# Tuning an antibody against a cyanobacterial CHAT domain-containing protein

Target, a CHAT domain-containing protein from Cyanophyceae: MSIPRIKSSPNILGGAYGNGNAKTGQIPLPATIKEVSAISNTFLNTVNLIESAFSFSATEVQTPKHNILHLATHAEFNGNPNTSFIYFGNGDTVSLSNIKDWKMSNIDLIVLSACQTGSGKLGNGIEILGFGYQVQLAGAKASIASLWKVNDEGTQALMKSFYENVKIGDRPTSEALRQAQIDTIHSQQFSHPFYWSAFILIGSGL

Starting antibody Fv: VH: EVQLQESGPSLVKPSQTLSLTCSVTGDSVSDLWWSWIRKFPGNKLEYMGYISFSGRTEYHPSLKSRISITRDTSKNQYYLQLNSVTTEDTATYYCASGNGAVWGAGTTVTVSS VL: DIVLTQSPATLSVTPGDSVSLSCRASQSIDKSLHWYQQKSHESPRLLIKYASELISGIPSRFSGSGSGTDFTLSINSVETEDFGMYFCQQDKTQIYTFGGGTKLEIK

Here is the predicted structure of the unmutated complex.
Amino acid sequence: MSIPRIKSSPNILGGAYGNGNAKTGQIPLPATIKEVSAISNTFLNTVNLIESAFSFSATEVQTPKHNILHLATHAEFNGNPNTSFIYFGNGDTVSLSNIKDWKMSNIDLIVLSACQTGSGKLGNGIEILGFGYQVQLAGAKASIASLWKVNDEGTQALMKSFYENVKIGDRPTSEALRQAQIDTIHSQQFSHPFYWSAFILIGSGL
Amino acid sequence: EVQLQESGPSLVKPSQTLSLTCSVTGDSVSDLWWSWIRKFPGNKLEYMGYISFSGRTEYHPSLKSRISITRDTSKNQYYLQLNSVTTEDTATYYCASGNGAVWGAGTTVTVSS
Amino acid sequence: DIVLTQSPATLSVTPGDSVSLSCRASQSIDKSLHWYQQKSHESPRLLIKYASELISGIPSRFSGSGSGTDFTLSINSVETEDFGMYFCQQDKTQIYTFGGGTKLEIK
């Protein structure tokens, strides 16, 4: 069985929620907007949903039309799948337990590029494996998400490098992520393992 | 809103180096991909190459031996350098965003003695 | 090395006519084909991406179709502002290539 790879001209749905909400402890993440803009600059076949237009219903409607789903937003994972959430720009949330009901059969890769808020559980990898499992139940072939809280700028840097490597390399998703991690090691700002080792690929079939 | 403006000489002698500048406004030159494209007399378009977020470049195979694309983050500019030009390099040169959505106005360069 | 062949080279029409412009790729590029318009003394403008997706702000009289090797740009009821050059472009490979262009001119 060959290692699956992303198509050279993928259809990407980008969602960005950068404004935050002080009532929920969400600080602004302005790099999220730049992150999805960079994706559309890299891949012409990108649709971006920004801030209040980034609703769950709009995302769900667009999901069947794309093969990569990139969520640059806030998340809170706290060990309980019913109270662990991905946030959308209009105030919608999707709990970890409800992800399996999101129809993702067309999705080769979902990327959760999220800065976690709340709980403060650093390094809780069990929730990320749960996320990976839930998106597979939803029909997605693979996912990328962080193991722990990483800052907004570091997340953006890694994700830009990831998509650059997808475009340039015609390579498996795992190699594109590995190369992005190597590129980040060589950066001046984000060379510490805390920034680049947080993100993992979960799943197969790409 | 991203805007691009080419600048440089309109006349270059054969065997010299053509140097063009693209000034970028509305975003940082290090945040996006950027390209150079030229249009020959006779309306043929040629994609010359790009520079990526990280500064990686890729060039048209016919140009690899004499082309360089670079950038300067402090000036928010990126550059084309084409060495050893001939009359066949006479064209209108465009800078463009990596996705092709935004183009500069173009600058016409004539290579002649 | 993907060659894009556009036909016809020139298309002379009267405003109100409906036209189709052809672009053929030397090998399959799936739907990685885009259409540009360039009017006299202007920069190219992206009209259609990914074979059939109309760019925001482009009039609905433009449409695109095709996949693989054969692609079509259609203009329903040509208007006077539509005259100019039309180019197809592929981005299946890292170094993009353009077609030779079709000139749409008034009869």

H: and L: mark the antibody's heavy and light chains, each numbered sequentially; residues without a prefix belong to the target. All structures and outcomes here are computed, not measured.

The heavy chain meets two helical stretches, one bearing Ala38, Asn41 and Thr42, the other Lys160, Glu164, Lys167 and Ile168. The light chain reaches loop residues Ser9, Leu44 and Asn45. Each mutant is compared with the working design, the best so far.

## 1. H:Phe53→Ile + L:Lys92→Arg

H:Phe53, in CDR-H2, packs against Ala38 and Lys160; L:Lys92, in CDR-L3, grazes Ser8 and Ser9. Are these swaps likely to strengthen predicted binding?

Result: No, they probably weaken it. H:Ile53 keeps Lys160 but loses Ala38. L:Arg92 gains a salt bridge to Asp170 but sits near the like-charged Arg5. H:Trp33 also loses packing on Glu164 and Lys167, which may outweigh the gains.

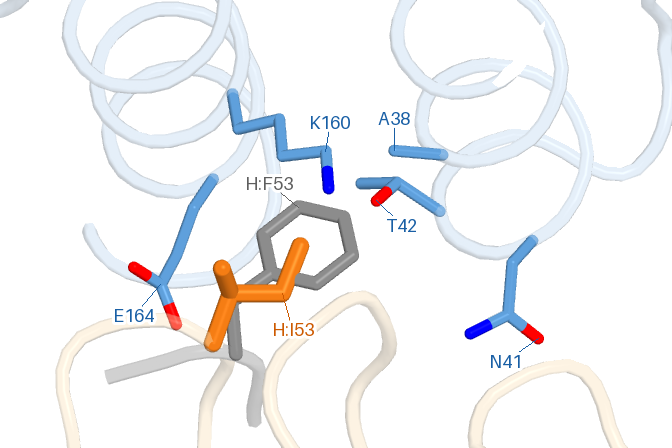
H:Phe53→Ile near Ala38, Lys160 and Glu164, with the old side chain gray, the new one orange and target residues blue. In every panel, a dashed line is a polar contact in that particular model; the description keeps to bonds found in a majority of the models.

## 2. H:Trp33→Phe + L:Asp91→Ser

H:Trp33, in CDR-H1, hydrogen-bonds to Asn41 and Thr42 and packs against Glu164, Lys167 and Ile168. L:Asp91, in CDR-L3, brushes Ser9 and Leu44. Do the swaps raise, lower or preserve binding?

Result: They are predicted to lower it sharply, leaving no reliable docking. Phenylalanine lacks tryptophan's breadth and ring NH, so it may fail to bridge the helices.

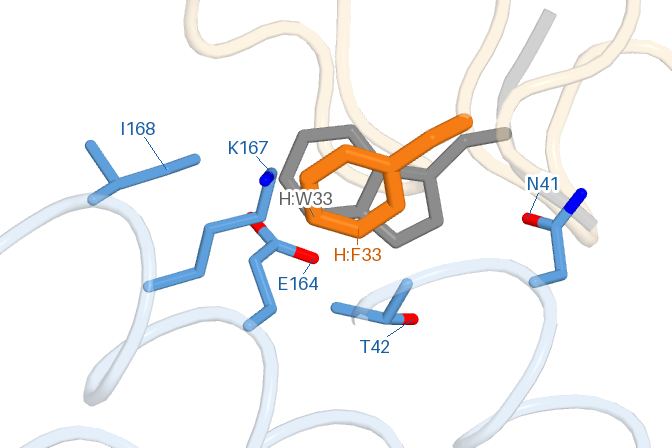
H:Trp33→Phe beside Asn41, Thr42, Glu164, Lys167 and Ile168.

## 3. H:Trp33→Gln + H:Arg56→Asn

Here H:Trp33 changes along with CDR-H2's H:Arg56, which forms a salt bridge with Glu164, hydrogen-bonds to Asn165 and rests on Ile168. Is this mutant an improvement?

Result: No, a large predicted regression, with the complex's arrangement uncertain. The amides can hydrogen-bond but offer neither a broad ring nor a positive charge; either loss could matter.

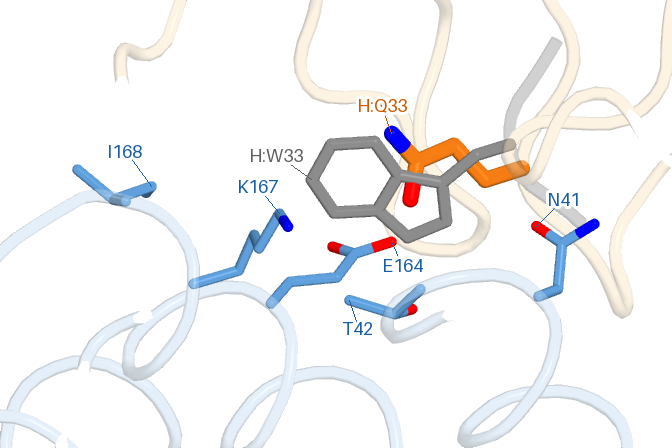
H:Trp33→Gln among Asn41, Thr42, Glu164, Lys167 and Ile168.

## 4. H:Ser97→Thr + L:Tyr96→Ile

H:Ser97, in CDR-H3, just reaches Asn41, while L:Tyr96, in CDR-L3, hydrogen-bonds to Lys167. Are the swaps predicted to tighten binding?

Result: No, they are expected to weaken it. Neither new residue touches the target consistently. Isoleucine has no hydroxyl to offer Lys167, a plausible cost.

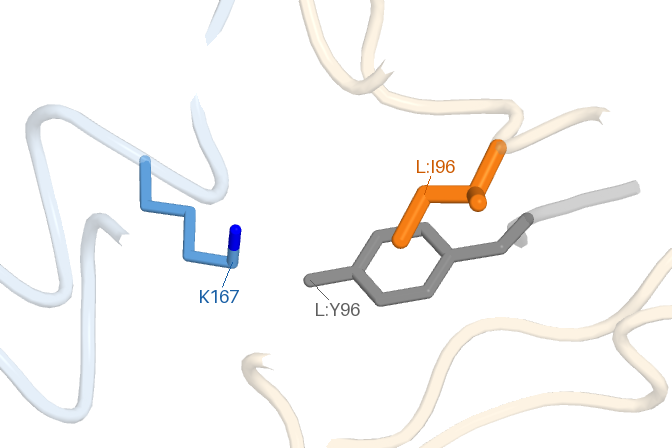
L:Tyr96→Ile with Lys167.

## 5. H:Leu32→Pro + H:Ser52→Thr

H:Leu32, in CDR-H1, leans on Asn41; H:Ser52, in CDR-H2, hydrogen-bonds to Glu164. Does binding rise, fall or hold?

Result: It is predicted to fall steeply, and no trustworthy placement emerges. Proline may distort the backbone beside H:Trp33, or threonine's extra methyl may crowd Glu164.

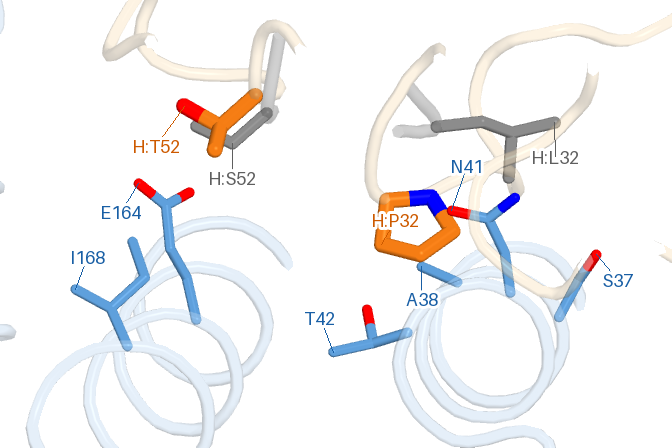
H:Leu32→Pro + H:Ser52→Thr, laid onto the earlier design's pose, near Ala38, Asn41 and Glu164.

## 6. H:Trp33→His + H:Phe53→Tyr

H:Trp33 spans the helices, and H:Phe53 lies against Ala38 and Lys160. Do these alternative rings improve binding?

Result: No, the prediction is much worse, without a dependable bound structure. Histidine retains a ring NH but may be too small to fill the space. Tyrosine's share is unknown.

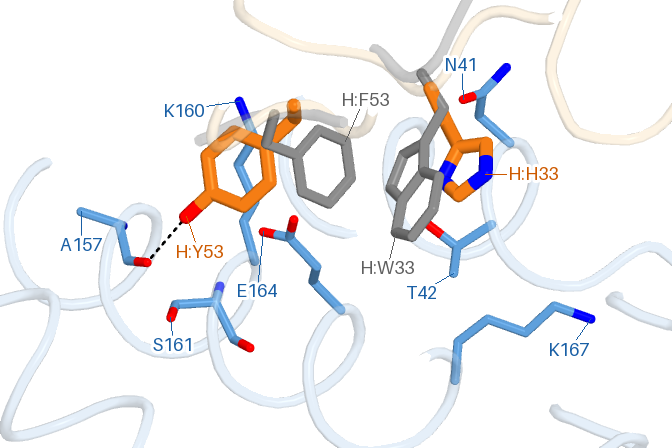
H:Trp33→His + H:Phe53→Tyr around Asn41, Thr42, Lys160 and Glu164.

## 7. H:Asn99→Thr + L:Tyr50→Ser

H:Asn99, in CDR-H3, makes a main-chain hydrogen bond with Asn41 and packs against it and Leu44. L:Tyr50, in CDR-L2, lies on Asn11 and Asn45. Is this pair likely to strengthen predicted binding?

Result: Yes, likely, and it becomes the working design. H:Thr99 keeps the packing without the hydrogen bond, while L:Ser50 hydrogen-bonds to Asn45. A small hydroxyl group may suit this polar loop, though the contacts explain the gain only partly: H:Asp31 also loses its salt bridge to Lys160.

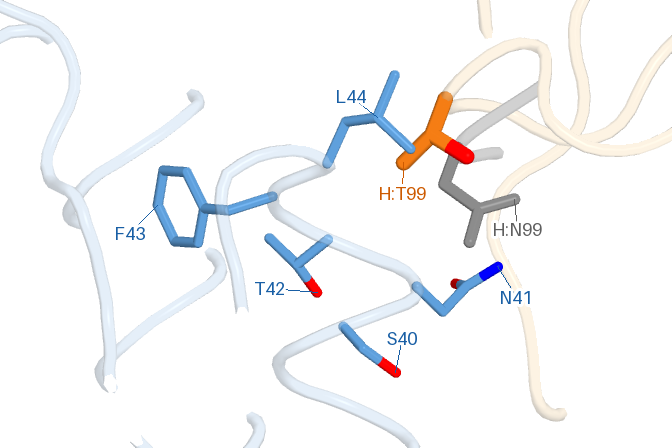
H:Asn99→Thr beside Ser40, Asn41 and Leu44.

## 8. H:Gly98→Glu + L:Lys49→Thr

H:Gly98, in CDR-H3, has no lasting target contact. Framework residue L:Lys49 packs against Leu44 and hydrogen-bonds to Thr46's backbone. Do the swaps raise, lower or preserve binding?

Result: They lower predicted binding greatly. H:Glu98 forms a salt bridge with Lys167, and L:Thr49 keeps Leu44 but bonds to Asn45 instead of Thr46. H:Trp33 loses its hydrogen bond to Thr42, suggesting that the new charge pair cannot compensate for a disturbed core.

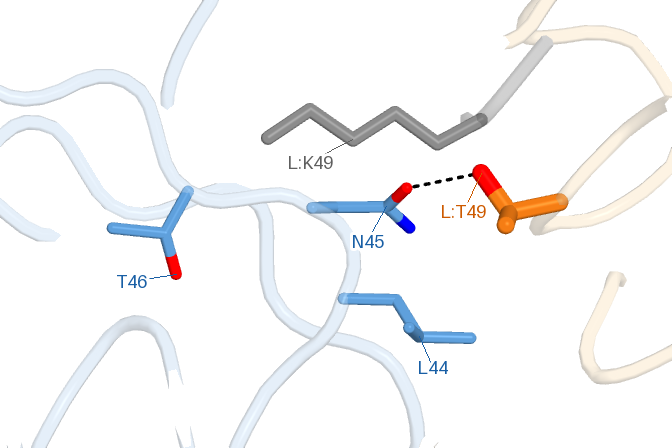
L:Lys49→Thr alongside Leu44, Asn45 and Thr46.

## 9. H:Phe53→Asp + L:Asp30→Asn

H:Phe53 now packs against Lys160 and Glu164; L:Asp30, in CDR-L1, makes no persistent contact. Does this mutant bind better?

Result: No, it is predicted to be far worse, with no convincing docking. Aspartate might pair with Lys160, but it gives up the ring's packing and could repel Glu164.

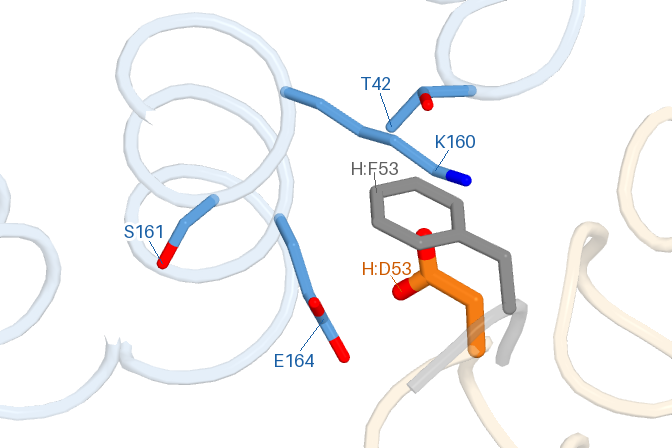
H:Phe53→Asp near Lys160, Ser161 and Glu164.

## 10. H:Gly98→Phe + H:Thr99→Asn

H:Gly98 has no side chain to offer, and H:Thr99 rests on Asn41 and Leu44. Are these swaps likely to strengthen predicted binding?

Result: Yes, likely, and both enter the working design. H:Phe98 packs against Asn41, Thr42 and Lys167, and the restored H:Asn99 hydrogen-bonds to Ser40's backbone. H:Asp31 regains Lys160, although L:Tyr96 loses its bond to Lys167. The ring may fill space between the helices better than glycine or charged glutamate.

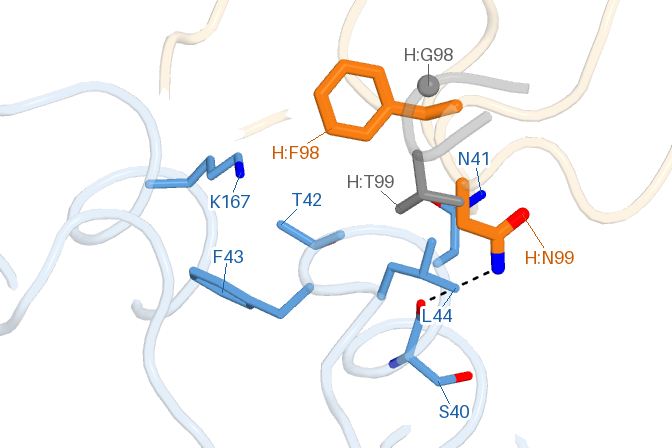
H:Gly98→Phe + H:Thr99→Asn with Ser40, Asn41, Thr42 and Lys167.

## 11. H:Trp33→Tyr + L:Lys92→Tyr

H:Trp33 still contacts both helices, while L:Lys92 skims Ser8. Does binding rise, fall or hold?

Result: It falls heavily in the prediction. L:Tyr92 likewise only skims Ser8. H:Tyr33 keeps its backbone bond to Asn41 and packs on Thr42, but loses the Thr42 hydrogen bond and its hold on Glu164, Lys167 and Ile168. A single ring seems unable to span the site.

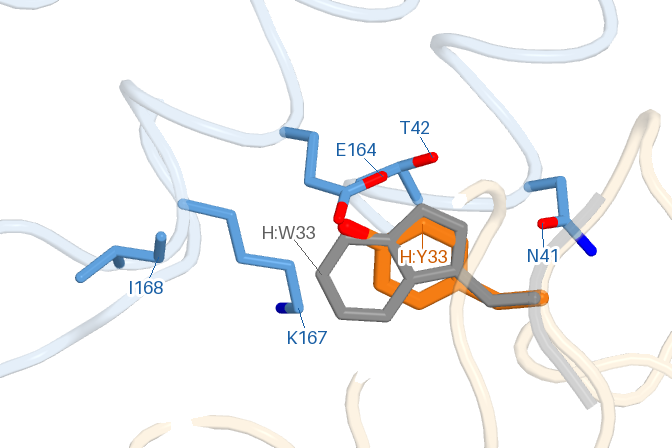
H:Trp33→Tyr amid Asn41, Thr42, Glu164, Lys167 and Ile168.

## 12. H:Tyr50→Gln + H:Arg56→Pro

In CDR-H2, H:Tyr50 lightly touches Ile168, and H:Arg56 packs against it, close to the like-charged Arg171. Is this mutant an improvement?

Result: No, a major predicted regression. H:Gln50 hydrogen-bonds to Lys167 and H:Pro56 keeps Ile168, but H:Trp33 loses its bond to Asn41 and H:Phe98 leaves Lys167. The swaps may unsettle the neighboring rings, outweighing any relief of repulsion.

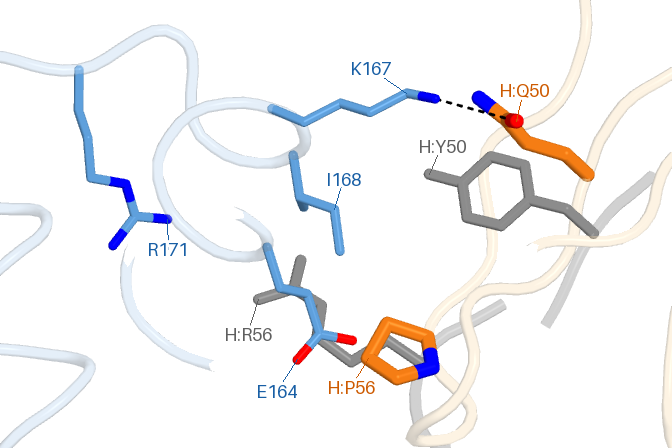
H:Tyr50→Gln + H:Arg56→Pro near Glu164, Lys167, Ile168 and Arg171.

## 13. H:Leu32→Ser + L:Asp91→Trp

H:Leu32 now packs against Ala38 and Asn41; L:Asp91 sits at the fringe of Ser9 and Leu44. Is this pair expected to strengthen binding?

Result: No, it is predicted to weaken it considerably. H:Ser32 hydrogen-bonds to Asn41, and L:Trp91 packs against Leu44 and Asn45. However, H:Trp33 and H:Asn99 lose their bonds to Asn41 and Ser40, respectively. Removing leucine's packing or adding tryptophan's bulk may shift the fit.

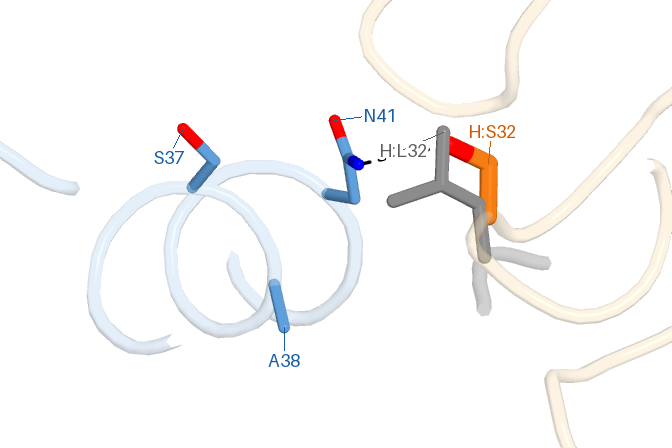
H:Leu32→Ser beside Ser37, Ala38 and Asn41.

## 14. H:Gly100→Leu + L:Gln94→Ser

H:Gly100, in CDR-H3, has no regular target contact. L:Gln94, in CDR-L3, hydrogen-bonds to the backbone of Lys167 and Ile168. Do the swaps raise, lower or preserve binding?

Result: They raise predicted binding, and both are kept. H:Leu100 makes no stable contact, and L:Ser94 only grazes Lys167. Elsewhere, H:Asn99 regains its main-chain bond with Asn41, L:Asp91's backbone bonds to Lys167, and H:Phe53 reaches Ser161. The benefit may be indirect, through loop positioning.

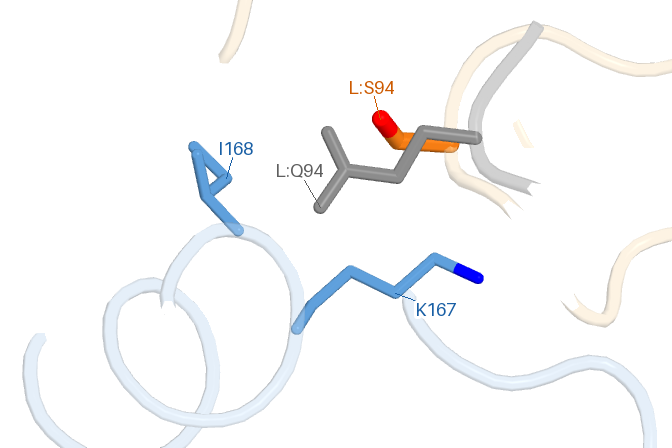
L:Gln94→Ser near Lys167 and Ile168.

## The overall best design

Mutant 14 is the best, with a confidently modelled interface and predicted binding far better than the start's. It carries H:Gly98→Phe + H:Gly100→Leu + L:Tyr50→Ser + L:Gln94→Ser.

Final sequence: VH: EVQLQESGPSLVKPSQTLSLTCSVTGDSVSDLWWSWIRKFPGNKLEYMGYISFSGRTEYHPSLKSRISITRDTSKNQYYLQLNSVTTEDTATYYCASFNLAVWGAGTTVTVSS VL: DIVLTQSPATLSVTPGDSVSLSCRASQSIDKSLHWYQQKSHESPRLLIKSASELISGIPSRFSGSGSGTDFTLSINSVETEDFGMYFCQQDKTSIYTFGGGTKLEIK

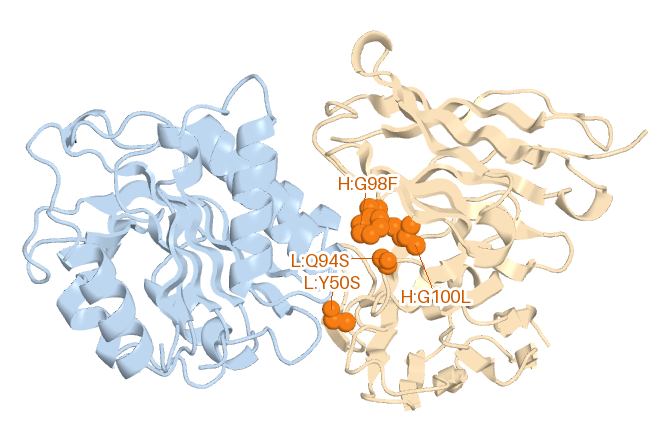
The final complex, with the target pale blue, the antibody pale orange and side chains that differ from the start as orange spheres.

## What the predictions favor

Because swaps came in pairs, each position's preference is an inference. The predictions favor large rings bridging the helices: H:Trp33 above all, joined by H:Phe98 against Thr42 and Lys167. H:Leu32 and H:Phe53 add nonpolar packing on Ala38 and Lys160, respectively.

Around this core, they favor matched polar partners: acidic H:Asp31 for Lys160, the hydroxyls of H:Ser52 and H:Ser54 and basic H:Arg56 for Glu164, and H:Asn99 for Ser40 and Asn41. On the light chain, small L:Ser50 suits Asn45, while long L:Lys49 covers Leu44 and reaches Thr46's backbone. H:Leu100 and L:Ser94 may help indirectly.

The predictions argue against smaller residues at H:33, acids at H:53 or H:98, prolines at H:32 or H:56, and new contacts gained at the expense of H:Trp33's grip on both helices.